Researcher: The target is a DUF3247 family protein from Xanthomonadaceae.

Target sequence: MSKYADAVHTDPETIAALQAWLPHLPEQAQVLVLLDDGTQVSGTVSVRPTLQTFRDHHEHEGINGVLRLDDLLDPAQQHYIWLDRIREVQPLAPAS

Starting nanobody: QVQLQESGGGLVQAGGSLRLSCTYSGQTDSINAMGWFRQAPGKERETVATINWRGDSTQYADAVKGRFTISRDNAKDTVYLEMNSLKPEDTAVYYCASPTIDSSKRADINWGQGTQVTVSS

Folding the sequences together gives this model.
């Protein structure tokens, strides 16, 4: 079954930028993620994301990845974030 | 930066109702959940209810299910807790919480100062 994304990437510079996020997103890390549209999402990384092959809506293949965050206040709420939308990742202090 | 102000607490007889309000000031583009928590004397703070940013998904502690309703009005920057069929066990300081996100500082959970709810028997 093909996985679909709104955007996929084949150029080496973009793929390297996506790869560069992964060390900042280890399992159980608490992070703030700033998206390219100014949206902010904070949460706990449930599974370390990976780069994978997707198809866009024109059936072109390329690379992207999905980050899943469990919400800080409601861990049953999940946020799914495309790696190519990330502008910034910041660590958070642990919730007390 | 978001600041939280709780209001609506007070003294009420068992079986009565109260509506708590939490007004948040300062714009945030966060899509995280917000919530109500409570702490009774000598006990740890506990979750009462949470609501997602759209207002269409809620969670409740078992002790309050069917009696309390969380809602939000993003046009007024306010989250509400409607408390019905109140019991003496609901007596506590009620706190509103949100994530506080500031790109210049490490972020943490932002707590209001609390509003006292006292339910007499």
């Amino acid at each position: 079954m093909s996985k679909y994304a709104d955007a996929v990437h084949t150029d080496p510079e973009t793929i390297a930028a996506l790869q560069a996020w992964l060390p900042h997103l280890p399992e159980q890390a608490q992070v703030l993620v700033l998206l390219d549209d100014g949206t902010q999402v904070s949460g706990t990384v449930s599974v370390r994301p990976t780069l994978q092959t997707f198809r866009d809506h024109h059936e072109h293949e390329g690379i992207n990845g999905v980050l899943r965050l469990d919400d800080l206040l409601d861990p049953a709420q999940q946020h799914y974030i495309w790696l190519d939308r990330i502008r910034e990742v910041q660590p958070l202090a642990p919730a007390s | 930066q978001v600041q939280l102000q709780e209001s609506g607490g007070g003294l009420v007889q068992a079986g009565g109702s109260l509506r708590l309000s939490c007004t948040y000031s300062g714009q945030t583009d966060s899509i995280n959940a917000m919530g109500w928590f409570r702490q009774a004397p000598g006990k740890e703070r506990e979750t009462v209810a949470t609501i997602n940013w759209r207002g269409d998904s809620t969670q409740y502690a078992d002790a309050v299910k069917g009696r309390f309703t969380i809602s939000r009005d993003n046009a007024k920057d306010t989250v509400y807790l409607e408390m019905n069929s109140l019991k003496p066990e609901d007596t506590a300081v009620y706190y509103c919480a949100s994530p506080t996100i500031d790109s210049s500082k490490r972020a943490d959970i932002n707590w209001g100062q609390g509003t006292q709810v006292t339910v007499s028997s």

Modeller: However plausible they look, the structures and binding effects discussed here are computed, not measured.

Researcher: What does N32D, in the binder's CDR1, do?

Modeller: It is predicted to destabilize the complex greatly. Asn32 hydrogen-bonds to the target's Asp71 and to the backbone of its Ser42, whereas the Asp32 design has no reliable placement. A negative charge beside Asp71 probably brings repulsion, and the side chain also loses its hydrogen-bond donor.

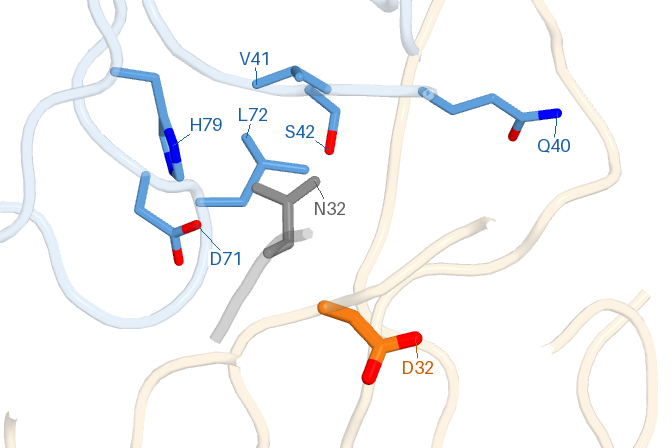
N32D laid onto the earlier pose, with the old side chain gray, the new one orange, and target residues including Ser42 and Asp71 blue. These views use one predicted model apiece and draw its polar contacts as dashes; the text follows the consensus of the predictions, so the two can differ.

Researcher: And W53L, in CDR2?

Modeller: Computed binding goes far down from the starting level. Trp53 makes no consistent contact with the target, and the leucine design's docking is uncertain, so the contacts don't explain the loss.

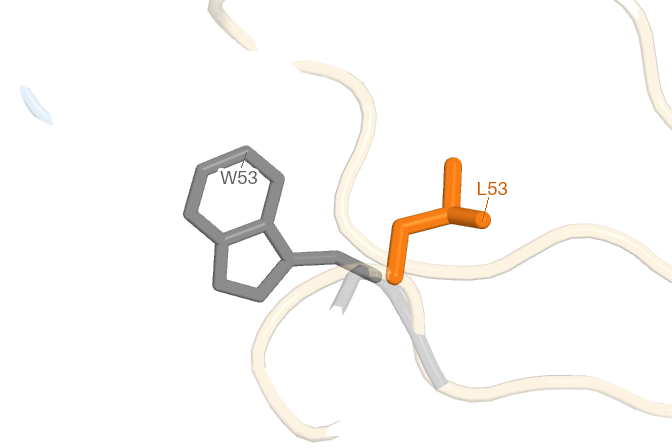
W53L laid onto the earlier pose, with no target residue near enough to draw.

Researcher: What about I31T, in CDR1?

Modeller: The predicted effect is strongly negative. Ile31 rests against the target's Thr39, Val41 and His79, and its backbone pairs with that of Gln40. Threonine gives no dependable pose, perhaps because it is too small and polar to cover that patch.

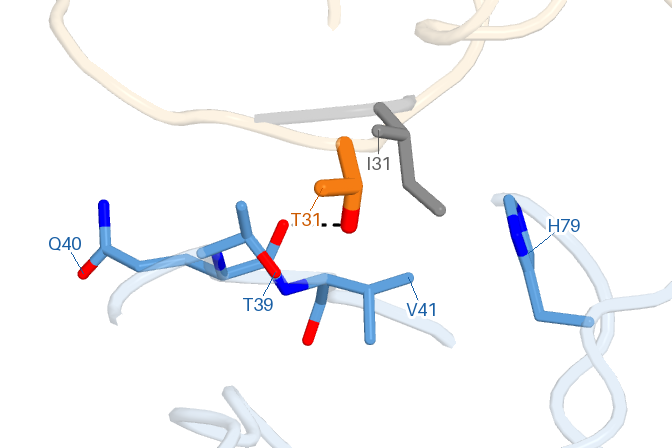
I31T with target Thr39, Gln40, Val41 and His79.

Researcher: How does the CDR2 swap N52K fare?

Modeller: It is far inferior to the start by the score. Asn52 only grazes target Gln77, and with lysine the binding mode is unresolved. A long, charged side chain may be hard to accommodate, but so faint a contact says little.

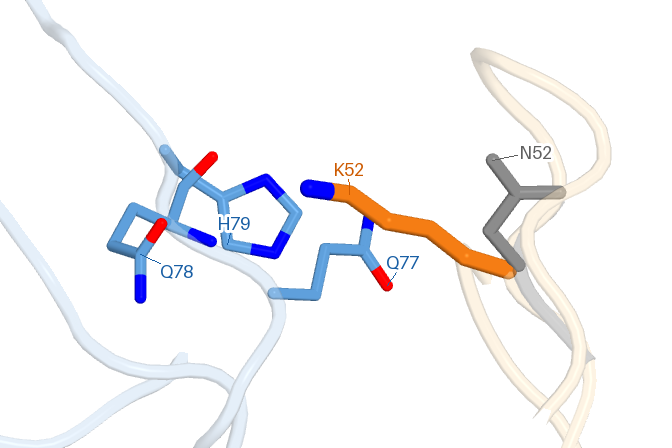
N52K on the earlier pose, near target Gln77, Gln78 and His79.

Researcher: A97I puts a larger side chain at the base of CDR3. What happens?

Modeller: Computed binding drops sharply. Ala97 just reaches target Leu73, and the isoleucine design cannot be placed with confidence. The branched side chain may crowd the base of the loop.

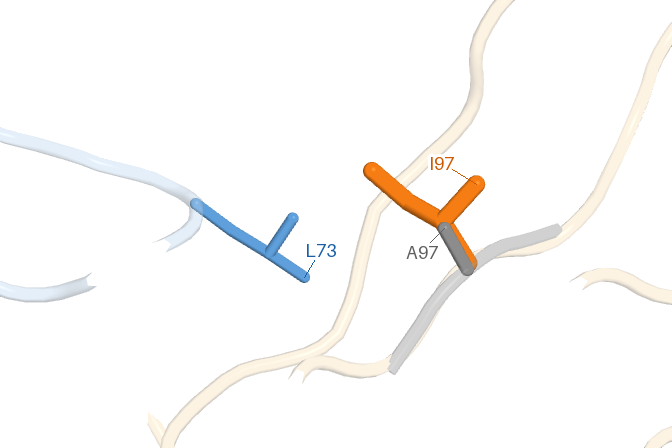
A97I on the earlier pose, beside target Leu73.

Researcher: And I109L, further along CDR3?

Modeller: That is predicted to destabilize the complex severely, so the starting design remains the running best. Ile109 sits against target Leu73, while leucine yields no trustworthy arrangement. The two are equal in size and both hydrophobic, which suggests that shape matters here.

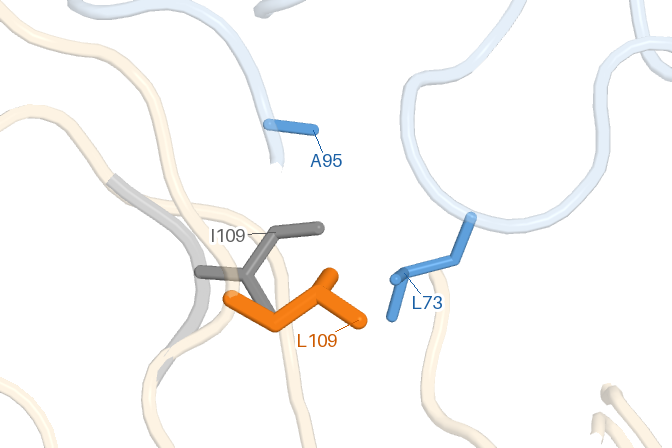
I109L on the earlier pose, with target Leu73 and Ala95.

Researcher: What comes of S30H, in CDR1?

Modeller: Computed binding goes up, and this design becomes the running best. Ser30 hardly meets target Gln40, but His30 lies against it and hydrogen-bonds to target Ser42. The larger, polar ring seems suited to reaching this strand. Elsewhere, binder Thr50 gains a hydrogen bond to target Gln77, and binder Ile101 loses contact with target Leu32.

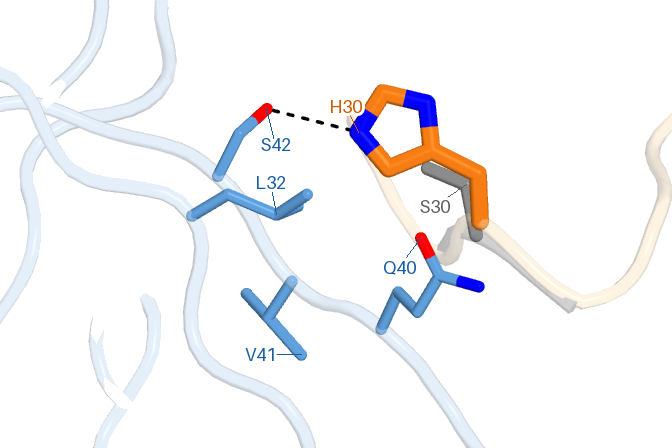
S30H with target Leu32, Gln40, Val41 and Ser42.

Researcher: With His30 carried forward, what does Q59N do in CDR2?

Modeller: Its predicted effect is large and negative. Gln59 leans on target Ala76, whereas Asn59 only brushes Asp74, and the binder's His30 stops packing against target Gln40. The shorter amide may lack the reach this pose requires.

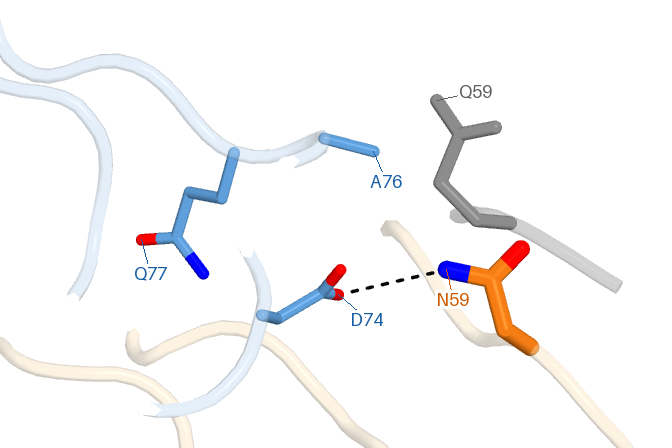
Q59N with target Asp74, Ala76 and Gln77.

Researcher: How about R106L, in CDR3?

Modeller: By the score, it is far inferior to the running best. Arg106 both packs against and hydrogen-bonds to target Ser96. Leucine contacts target Ala93 instead, and that nonpolar contact apparently cannot replace what the long, polar arginine offers the target's tail.

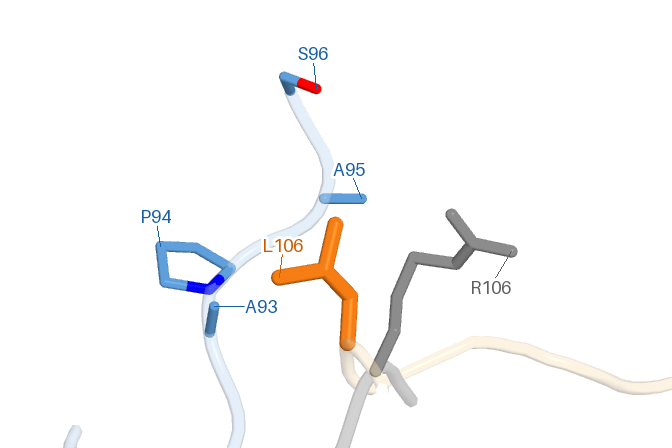
R106L with target Ala93, Pro94, Ala95 and Ser96.

Researcher: A33S adds a hydroxyl in CDR1. What is the result?

Modeller: Computed binding goes down steeply. Ala33 nestles against the target's Asp71 and Gln77, with a hydrogen bond from its backbone to Asp71. Serine keeps that bond and adds another to Asp71, but loses the packing. The new bond may not repay the cost of taking a hydroxyl out of water.

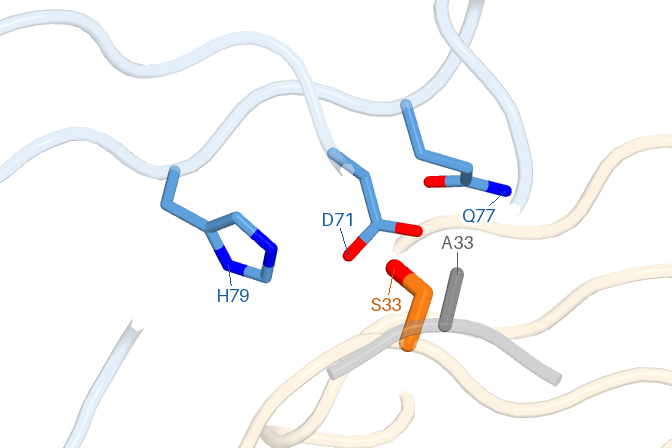
A33S with target Asp71, Gln77 and His79.

Researcher: What if binder position 32 becomes aromatic, with N32Y?

Modeller: The swap is predicted to destabilize the complex greatly. In the running best, Asn32 hydrogen-bonds to the target's Ser42 and Asp71. Tyrosine leaves the docking in doubt, and its ring probably cannot reproduce that compact polar network.

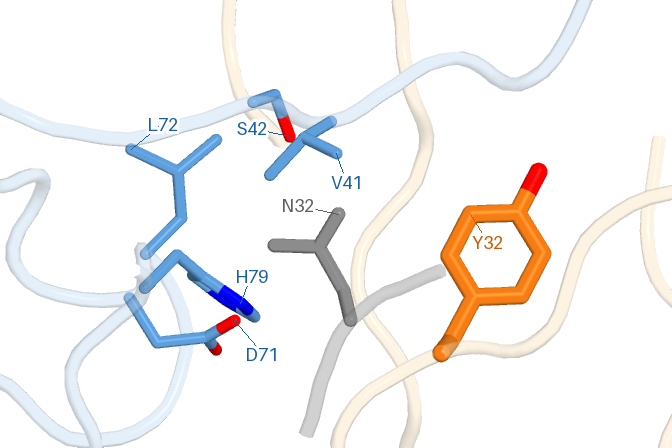
N32Y on the earlier pose, near target Ser42, Asp71 and His79.

Researcher: And A33L, next door?

Modeller: The predicted effect is heavily negative. Alanine's fit against the target's Asp71 and Gln77 gives way to an unsettled pose. Together with the serine result, this suggests a spot that prefers a side chain both small and nonpolar.

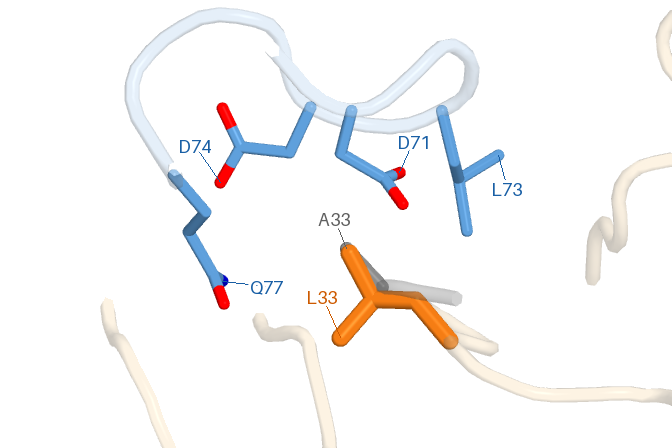
A33L with target Asp71, Leu73, Asp74 and Gln77.

Researcher: What does P99N do in CDR3?

Modeller: Computed binding falls a long way. Pro99 lies against the target's Leu72 and Leu73, and no convincing complex emerges with asparagine. A polar amide is probably a poor partner for those leucines.

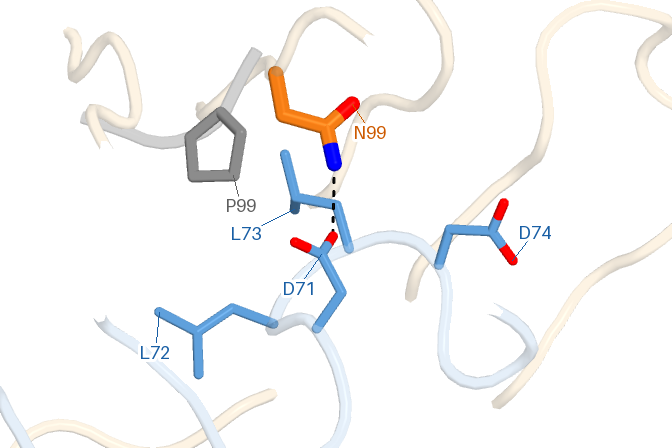
P99N with target Asp71, Leu72, Leu73 and Asp74.

Researcher: Suppose T50N in CDR2 comes together with S98K and I109T in CDR3?

Modeller: That design is far inferior by the score, so the running best still carries only S30H. Binder Thr50 hydrogen-bonds to the target's Asp74 and Gln77, while binder Ser98 skims target Leu73 and Ile109 presses against it. The new design has no reliable placement. Added charge and polarity around Leu73 could be responsible, but no one swap can be singled out.

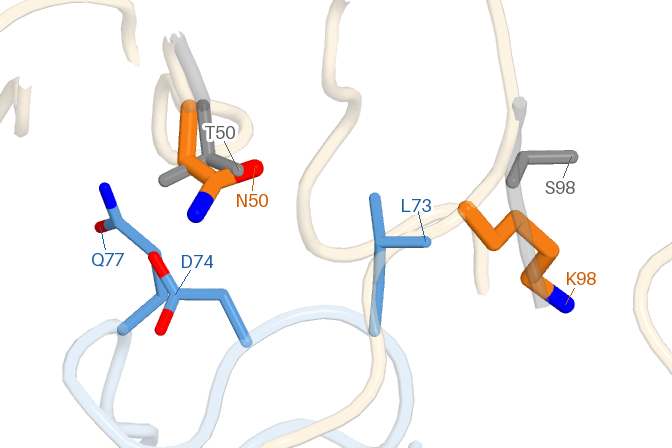
T50N and S98K on the earlier pose, with target Leu73, Asp74 and Gln77.

Researcher: And N32Y, Q59N and P99L together, one in each CDR?

Modeller: The combination is predicted to stabilize the complex, and becomes the running best. The pose shifts. Binder Tyr32 packs against target Leu32, giving up asparagine's bonds to Ser42 and Asp71. Asn59 meets target Gln77 where glutamine met Ala76, and Leu99 covers the target's Leu72 and Leu73, as proline did.

Elsewhere, the binder's framework Thr47 gains packing and a hydrogen bond with target Asp74, and its Thr50 now contacts target Leu73. Target Gln40 loses its backbone pairing with the binder's Asp29 and Ile31, as well as its packing with His30. N32Y and Q59N were each strongly unfavorable alone, so their effects appear to depend on the setting. P99L has no design of its own, and the credit belongs to the set.

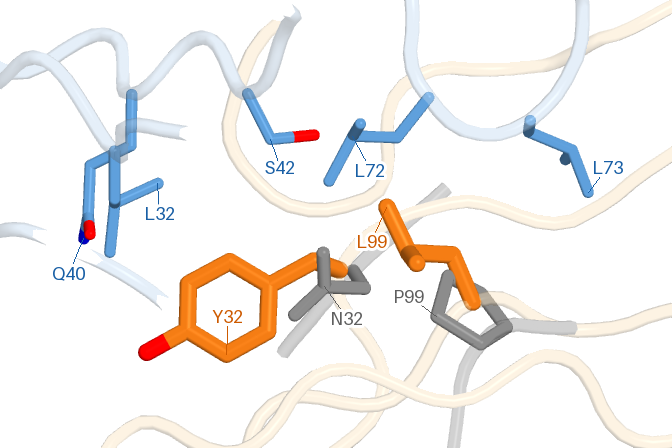
N32Y and P99L, with the old binder laid onto the new pose, near target Leu32, Gln40, Ser42, Leu72 and Leu73.

Researcher: Building on that design, what does G35Q do in CDR1?

Modeller: Computed binding goes far down. Gly35 makes only glancing contact with target Leu73, and the glutamine design's position is uncertain. Having no side chain here may leave room for that leucine.

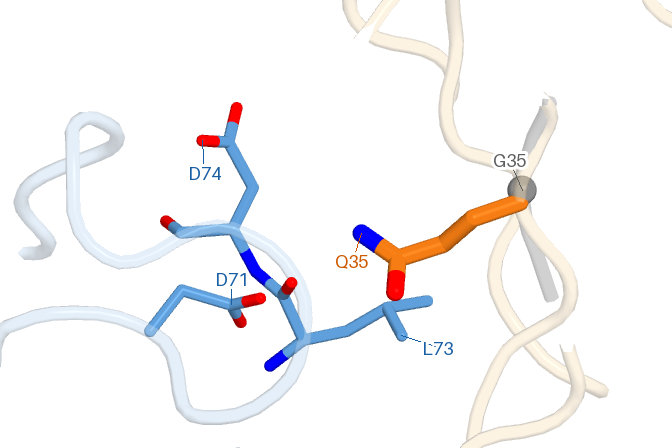
G35Q on the earlier pose, with target Asp71, Leu73 and Asp74.

Researcher: How does A107P, in CDR3, compare?

Modeller: It is superior by the score and is carried forward in the running best. Ala107 pairs its backbone with those of the target's Ala93 and Ala95. Proline, which has no backbone NH, gives up those bonds and rests on target Leu92, while binder Asp108 loses contact with Ala95. The hydrophobic contact, and perhaps a stiffer loop, seem to outweigh those losses.

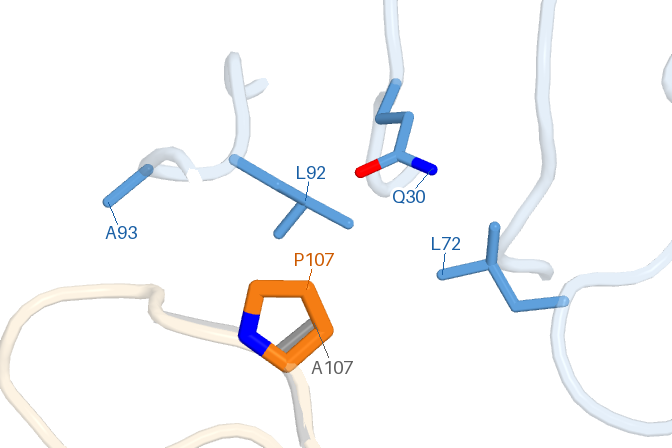
A107P with target Gln30, Leu72, Leu92 and Ala93.

Researcher: What about K105N, in the same loop?

Modeller: The predicted effect is negative. Like lysine, asparagine hydrogen-bonds to target Gln90, contacts Leu92 and pairs with the backbone of Ala93, so the local contacts don't explain it. Further away, binder Arg54 gains a hydrogen bond to the backbone of target Gly38, and binder Thr50 loses its bond to target Gln77, a loss that may contribute.

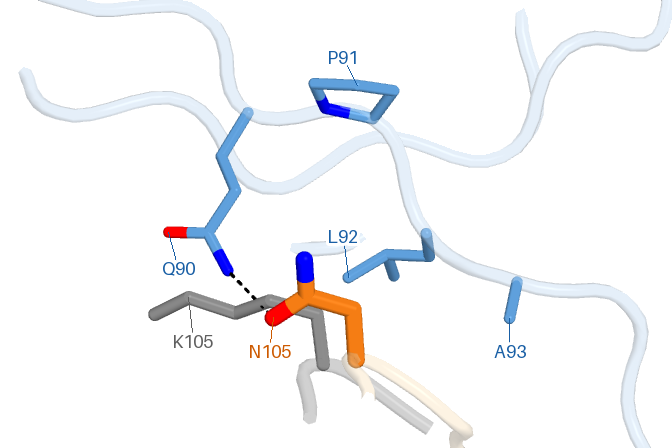
K105N with target Gln90, Pro91, Leu92 and Ala93.

Researcher: And Y32V, in CDR1?

Modeller: Computed binding goes down relative to the running best. Binder Tyr32 lies against target Leu32, whereas valine merely grazes target Ser42. Binder Arg54 gains a bond to the backbone of target Gly38, but it and Asn52 lose theirs to the backbone of target Gln40, and binder Pro107 comes away from target Leu92. Valine is probably too short to support this pose as the ring does.

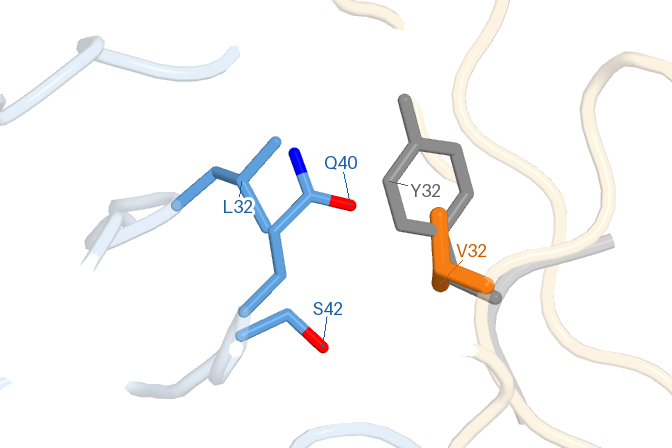
Y32V with target Leu32, Gln40 and Ser42.

Researcher: Which design is best overall?

Modeller: The one carrying S30H, N32Y, Q59N, P99L and A107P. It is far superior to the start by the score, and its interface is predicted with confidence.

Its sequence: QVQLQESGGGLVQAGGSLRLSCTYSGQTDHIYAMGWFRQAPGKERETVATINWRGDSTNYADAVKGRFTISRDNAKDTVYLEMNSLKPEDTAVYYCASLTIDSSKRPDINWGQGTQVTVSS

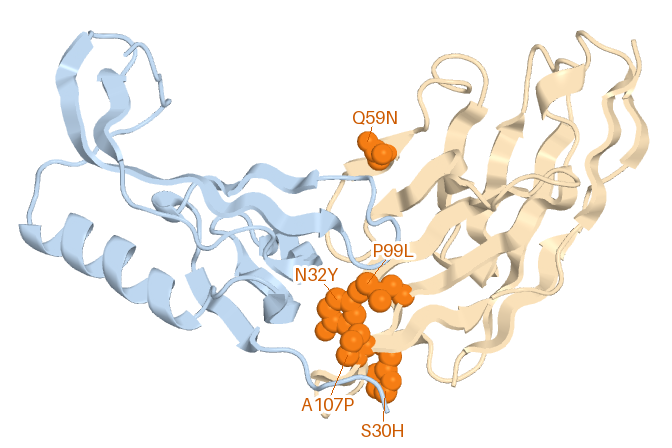
The whole final complex, with the target pale blue, the binder pale orange and the side chains that differ from the start as orange spheres.

Researcher: So what does this target want from a binder?

Modeller: The predictions favor hydrophobic cover for its leucines. The binder's Phe37, Leu99 and Ile109 gather around target Leu73, with Leu99 also reaching Leu72. Binder Tyr32 and Ile101 cover target Leu32, and binder Ile101, Lys105 and Pro107 meet target Leu92.

Around those patches, they favor hydrogen-bonding partners. The binder's short Thr47 and Thr50 bond to the target's Asp74 and Gln77 respectively, and its Asn52 and Arg54 hold the backbone of target Gln40. Long, basic side chains are preferred at binder positions 105 and 106, which engage the target's Gln90, Ala93 and Ser96.

They disfavor extra bulk at binder position 35 and, in the final pose, valine in place of the ring at 32. In the earlier pose, they also disfavor larger residues at 33 and 97, a polar one at 31 or 99, leucine at 53 or 109, lysine at 52, and an acid facing target Asp71. Such preferences can depend on the pose, since swaps that lower computed binding alone can belong to a combination that raises it.